Side-chain changes in a minibinder against SPAC4H3.13

The target was the EKC/KEOPS complex subunit SPAC4H3.13 from Schizosaccharomyces.

Target sequence: MSEMIVLPHKVTVKVPLASRVDAERCLQVLAPDRELKEELVQRNLFVDDNYLVVNYSCSSARMTRVTVNSLFENLYLIIDTMHELSSL

Starting binder sequence: DEEAYGFFELAQLIAAYKNNKNLPPEEREKLKKEVIRAFLKYVLKLARNGKLDAYSVKLIIRLYAAIFDYDYDEIKEMYEEIEEEEEEQ

Predicted starting complex, target first:
Amino acid sequence: MSEMIVLPHKVTVKVPLASRVDAERCLQVLAPDRELKEELVQRNLFVDDNYLVVNYSCSSARMTRVTVNSLFENLYLIIDTMHELSSL
Amino acid sequence: DEEAYGFFELAQLIAAYKNNKNLPPEEREKLKKEVIRAFLKYVLKLARNGKLDAYSVKLIIRLYAAIFDYDYDEIKEMYEEIEEEEEEQ
């Protein structure tokens, strides 16, 4: 019991980026951060073609909404910054 | 607007970096660092104007490190140097 973490709420988010390079950059930027608590949220990220794929396992629906909202806030910042760097 | 002027200056630095591929490697590296420093000065301005919180700055520094092929700590140190320079004004 105490060695098993049960996280029954699962969500997959697939984010299309302009290229595989952009998806790899998003992964590189987001991967170092650890979720708040392993008993509440676990996260797995990888790149598939031009998609960043984020798998969440969460303790509750509320925790799922919180962590997915946080992901999107961070992604908007990263994507906007990449666009600023590509504009001349 | 200062953001528009900063964008033009940055675009000129990027073009200079792209157009001077024949420079010795050490001179090209200096231009690359000038480009990065210009980006970081803009980030600092946004942060001081309340437009970016500390975590957002951290994400941007990670992104610049990835894009320009530097270590995170190298970009972070450049940012901190700029902070110190502008506090002495």

Every structure and outcome here reflects a prediction model's reading of the interface, and none was measured in a laboratory.

The first design, L63M, changed a leucine in the binder's third helix that lay against target Val29, Ile78, Thr81 and Met82. It yielded a binder predicted to grip far less firmly than the parent sequence. No reliable bound arrangement emerged, suggesting that this largely nonpolar patch suited branched leucine better than the longer, more flexible methionine.

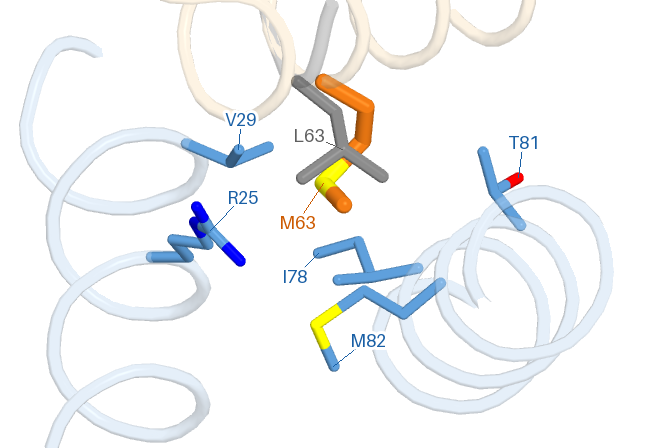
L63M near target Val29, Ile78, Thr81 and Met82, with the old side chain gray, the new one orange and target residues blue. Only one of the repeated predictions is pictured each time, with dashes for its possible hydrogen bonds; the text goes by what most predictions agree on, which may be fewer bonds.

F7Y+Y55I+L63I changed the same leucine along with Phe7, which touched target Leu88, and Tyr55, which hydrogen-bonded to target Asp33. This variant was expected to bind far worse, and it could not be placed with confidence. Isoleucine cannot form that hydrogen bond and branches differently from leucine, but no single change could be blamed.

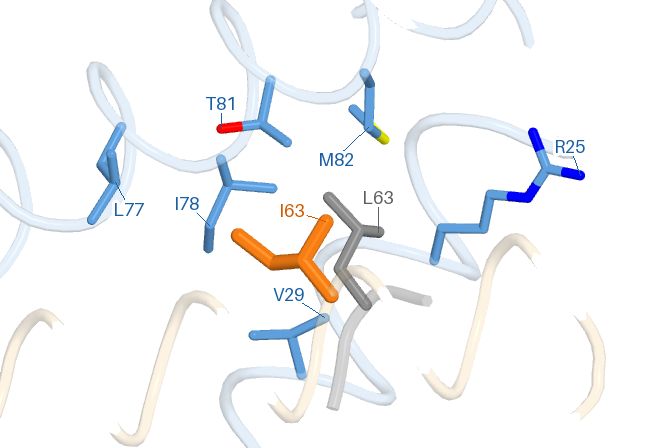
L63I near target Val29, Ile78, Thr81 and Met82.

I67V shortened a third-helix residue resting on target Arg25 and Leu85. Predicted binding improved, and this design became the parent sequence. Valine kept both partners, while binder Ala66 drew away from target Gln28. The smaller side chain may have fitted more easily, although the contacts did not explain the gain.

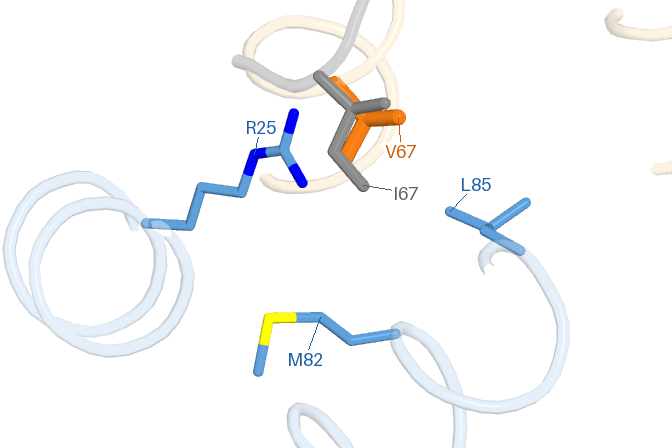
I67V near target Arg25, Met82 and Leu85.

Y17H+Y64K+F68W altered Tyr17, which grazed target Leu88; Tyr64, which lay on target Leu85; and Phe68, which met both leucines. The modelled grip was far weaker than that of the parent sequence, with no dependable placement. Added charge or bulk beside these nonpolar residues may have been responsible.

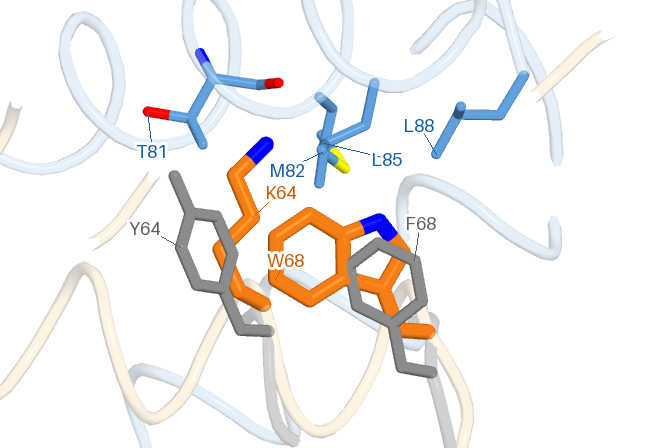
Y64K+F68W, laid onto the earlier design's pose, near target Thr81, Met82, Leu85 and Leu88.

K21P changed a binder loop residue with no lasting target contact. The variant was predicted to bind about equally well and was not retained. Proline also stayed clear of the target, and the loop apparently tolerated its rigidity.

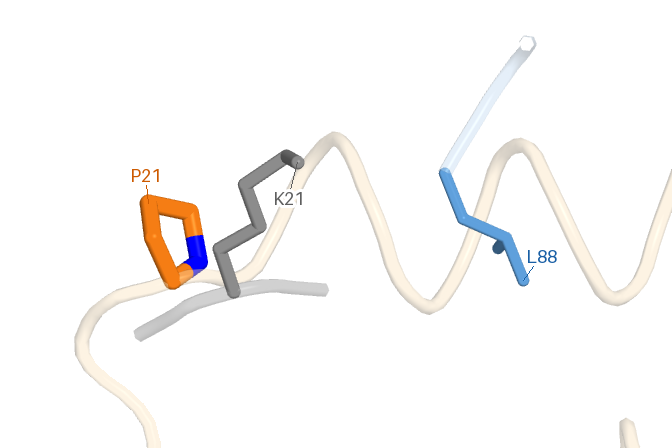
K21P shown with target Leu88.

A66L enlarged a third-helix residue that only brushed target Gln28. Predicted binding improved, and the change joined I67V in the parent sequence. Leucine settled against Gln28 and binder Leu63 reached target Arg25, although binder Lys18 left target Leu88. The longer side chain probably covered surface that alanine could scarcely reach.

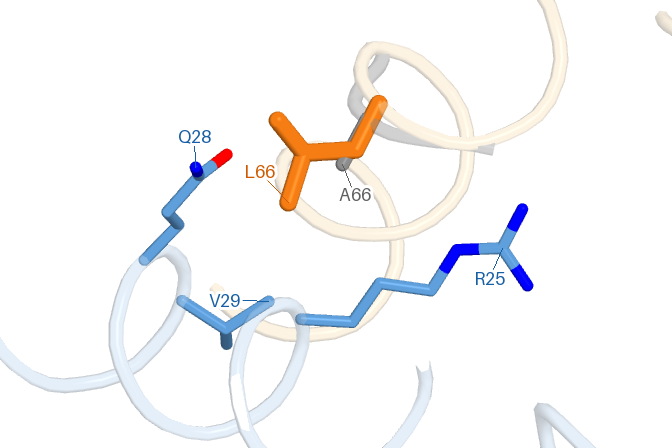
A66L near target Arg25, Gln28 and Val29.

R62Y replaced a third-helix arginine that formed a salt bridge with target Asp33, hydrogen-bonded to the backbone of Val29 and lay against Val29 and Pro32. The resulting binder was predicted to grip far less firmly. Tyrosine still covered Val29 and Pro32 but made neither polar interaction. Binder Tyr55 also lost Asp33 and binder Leu59 lost target Leu77, though Lys18 regained Leu88. Arginine's charged tip therefore seemed to anchor its neighbours as well.

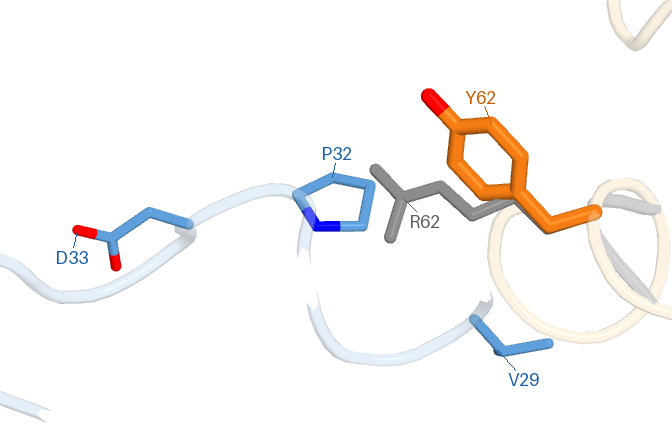
R62Y near target Val29, Pro32 and Asp33.

F39Y+Y55F+R62A changed second-helix Phe39, which touched target Leu85 and Leu88, together with Tyr55 and Arg62, the polar partners of target Asp33. The variant was computed to bind far worse, and its position was uncertain. Neither phenylalanine nor alanine can hydrogen-bond through its side chain, so leaving Asp33 unpaired was a plausible cause, though F39Y may have contributed.

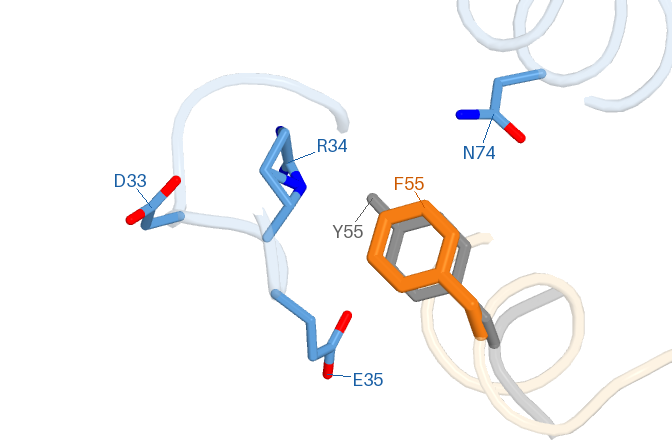
Y55F near target Asp33, Arg34, Glu35 and Asn74.

F7T+I14M+Y64K altered Phe7, by now without a steady contact; Ile14, which touched target Leu88; and Tyr64, which covered target Thr81 and Leu85. Predicted binding worsened greatly, leaving no trustworthy arrangement. Y64K had now appeared twice with this result, casting suspicion on a charge in place of the ring, but it was never tested alone.

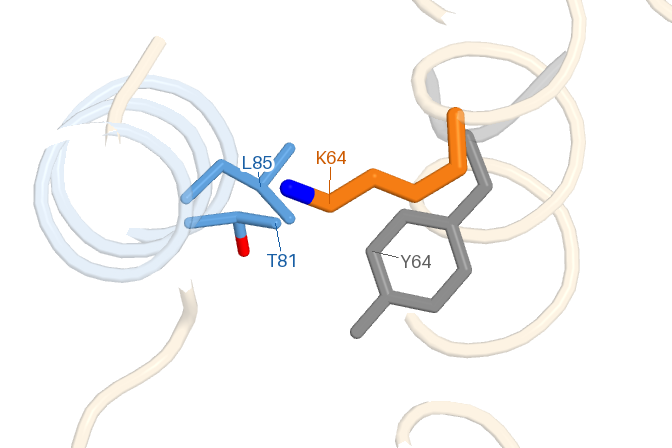
Y64K, laid onto the earlier design's pose, near target Thr81 and Leu85.

L59V shortened a third-helix leucine that sat against target Val29, Asn74 and Leu77. It yielded a far weaker predicted grip than the parent sequence and no convincing complex. Valine may have been too short to span these residues, and it is also less favourable in a helix.

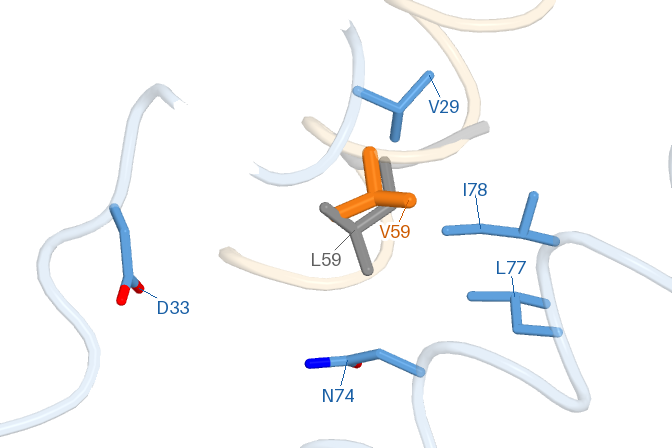
L59V near target Val29, Asn74 and Leu77.

F7L changed the first-helix phenylalanine, which had no persistent target partner in the parent sequence. The variant was expected to bind about as well and was set aside. Leucine found no partner either, although binder Lys18 touched target Leu88, so the ring appeared dispensable.

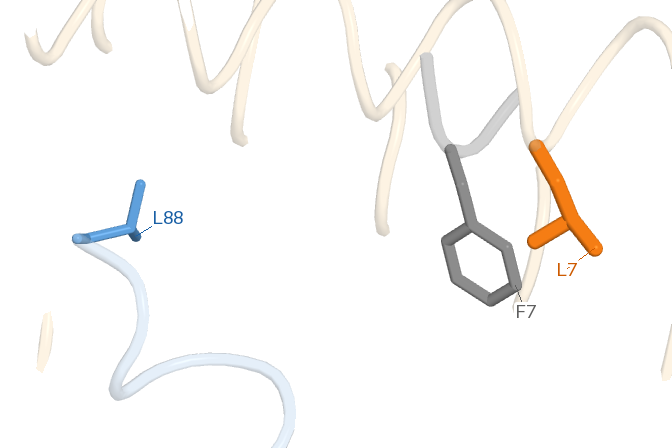
F7L shown with target Leu88.

F39W+K58Q+L63F changed Phe39, on target Leu85 and Leu88; Lys58, in faint contact with target Asp33; and Leu63, against target Arg25, Val29, Thr81 and Met82. Computed binding worsened sharply, and the binder could not be positioned reliably. The larger rings may have crowded the interface, but their effects were inseparable from the loss of lysine's charge.

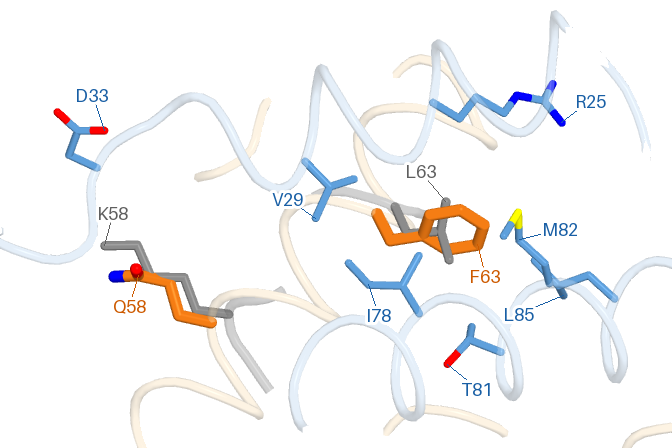
L63F+K58Q near target Val29, Asp33, Thr81 and Met82.

L59F placed a ring where leucine met target Val29, Asn74 and Leu77. This binder was predicted to grip far less firmly, again without a credible placement. Since both a smaller and a larger nonpolar residue had fared badly, the site seemed to select for leucine's size and shape.

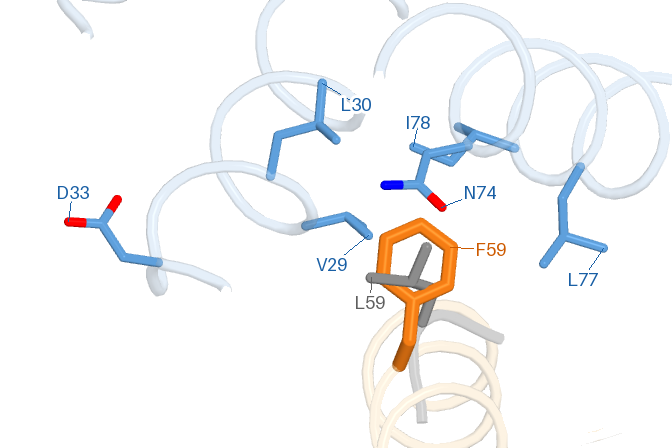
L59F near target Val29, Asn74 and Leu77.

L44V shortened a second-helix residue that made no consistent contact with the target. The variant was predicted to bind about equally, and the parent sequence was kept. Valine likewise remained off the interface, which would account for the neutral result.

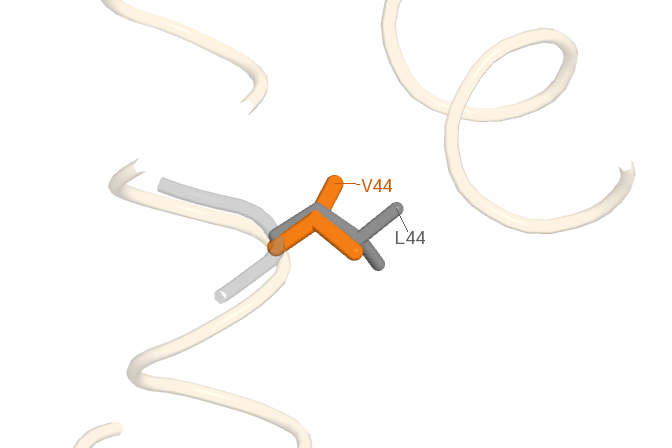
L44V, with no target residue close enough to be drawn.

L63E put an acid in place of the leucine lying against target Arg25, Val29, Thr81 and Met82. Predicted binding worsened. Glutamate touched Val29, Ile78 and Thr81 and hydrogen-bonded to the backbone of Met82. Both it and binder Val67 lost Arg25, while binder Lys18 gained target Leu88. Burying a charge was probably costly, yet methionine had fared far worse against its own parent sequence, so shape presumably mattered as well as polarity.

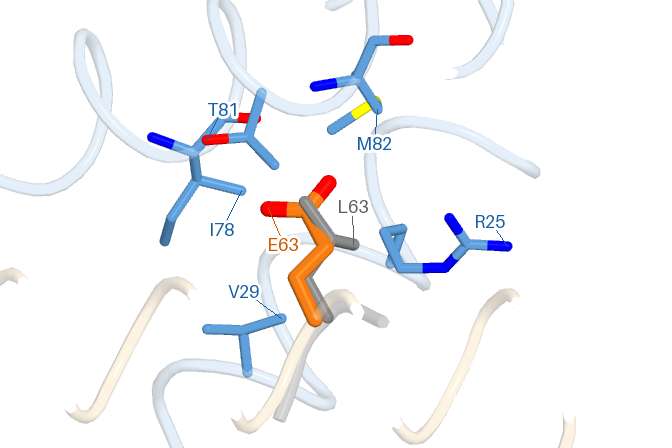
L63E near target Arg25, Val29, Ile78, Thr81 and Met82.

L10F+Y55H+S56K changed Leu10, which touched target Leu88; Tyr55, hydrogen-bonded to target Asp33; and Ser56, which skimmed target Leu77. It yielded a binder predicted to grip more firmly, and all three changes entered the parent sequence. His55 preserved the hydrogen bond, and Lys56 lay along Leu77 and formed a salt bridge with target Glu73. Phe10 made no steady contact, while binder Lys18 reached target Ser87. Lysine's nonpolar stem and charged tip offered an attractive explanation, but its contribution was not isolated.

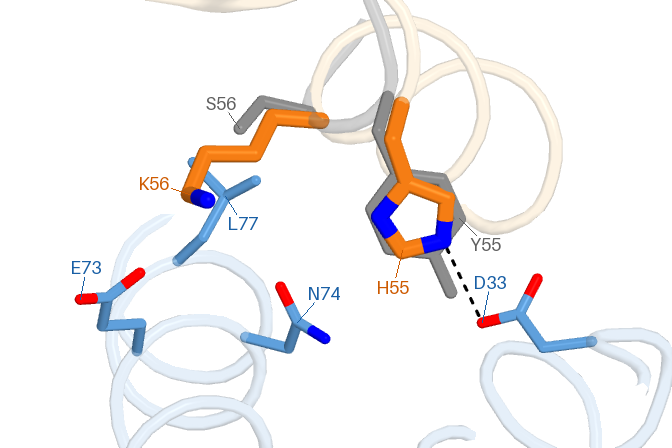
Y55H+S56K near target Asp33, Glu73, Asn74 and Leu77.

I14K replaced the first-helix isoleucine that rested on target Leu88. The variant was predicted to bind worse and was discarded. Lysine kept Leu88, formed a salt bridge with target Glu84, and hydrogen-bonded to that residue's backbone and to Ser87. Binder Tyr17 gained Leu88 and binder Leu63 gained target Leu85, but Phe39 lost Leu85. The new polar bonds may not have repaid the cost of shedding water and disturbing the nonpolar packing.

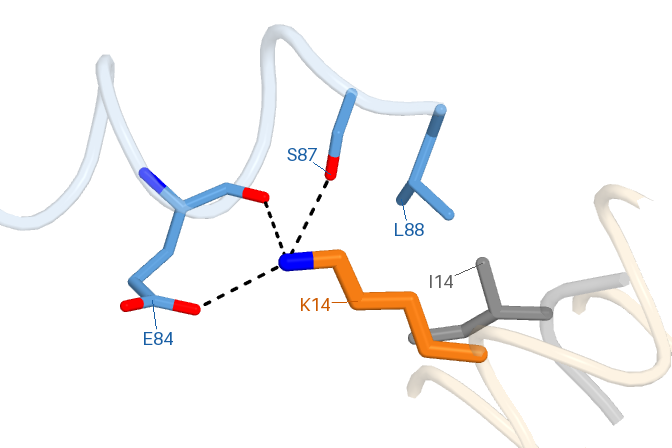
I14K near target Glu84, Ser87 and Leu88.

The best design overall carried L10F+Y55H+S56K+A66L+I67V. It was predicted to bind far better than the starting design, through a confidently modelled interface.

Final binder sequence: DEEAYGFFEFAQLIAAYKNNKNLPPEEREKLKKEVIRAFLKYVLKLARNGKLDAHKVKLIIRLYALVFDYDYDEIKEMYEEIEEEEEEQ

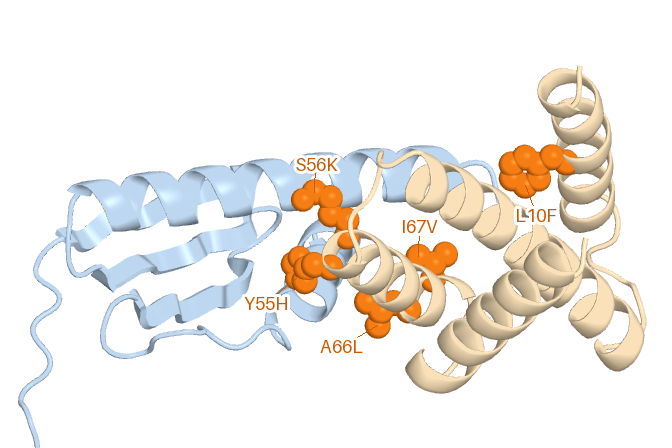
The final complex, with the target pale blue, the binder pale orange and side chains that differ from the start as orange spheres.

For this target, the predictions favoured an interface carried mainly by the binder's third helix. Leu59 and Leu63 formed its nonpolar centre, covering target Val29, Leu77, Ile78, Thr81 and Met82, with binder Ile60 also on Leu77. Leucine at binder position 66 suited target Gln28, and the smaller valine at 67 suited Arg25 and Leu85. Binder Ile14, Phe39, Tyr64 and Phe68 supplied nonpolar surface around target Leu85 and Leu88, although only Ile14 was varied alone.

At the polar edge, the predictions favoured arginine at binder position 62 for target Asp33 and the Val29 backbone. They were also consistent with a hydrogen-bonding ring at 55 for Asp33 and a lysine at 56 for Glu73. They argued against reshaping either central leucine, removing Arg62, or introducing charge at 14, 63 and possibly 64, even where new hydrogen bonds formed. The single changes at binder positions 7, 21 and 44, which lacked steady target contact, made little predicted difference.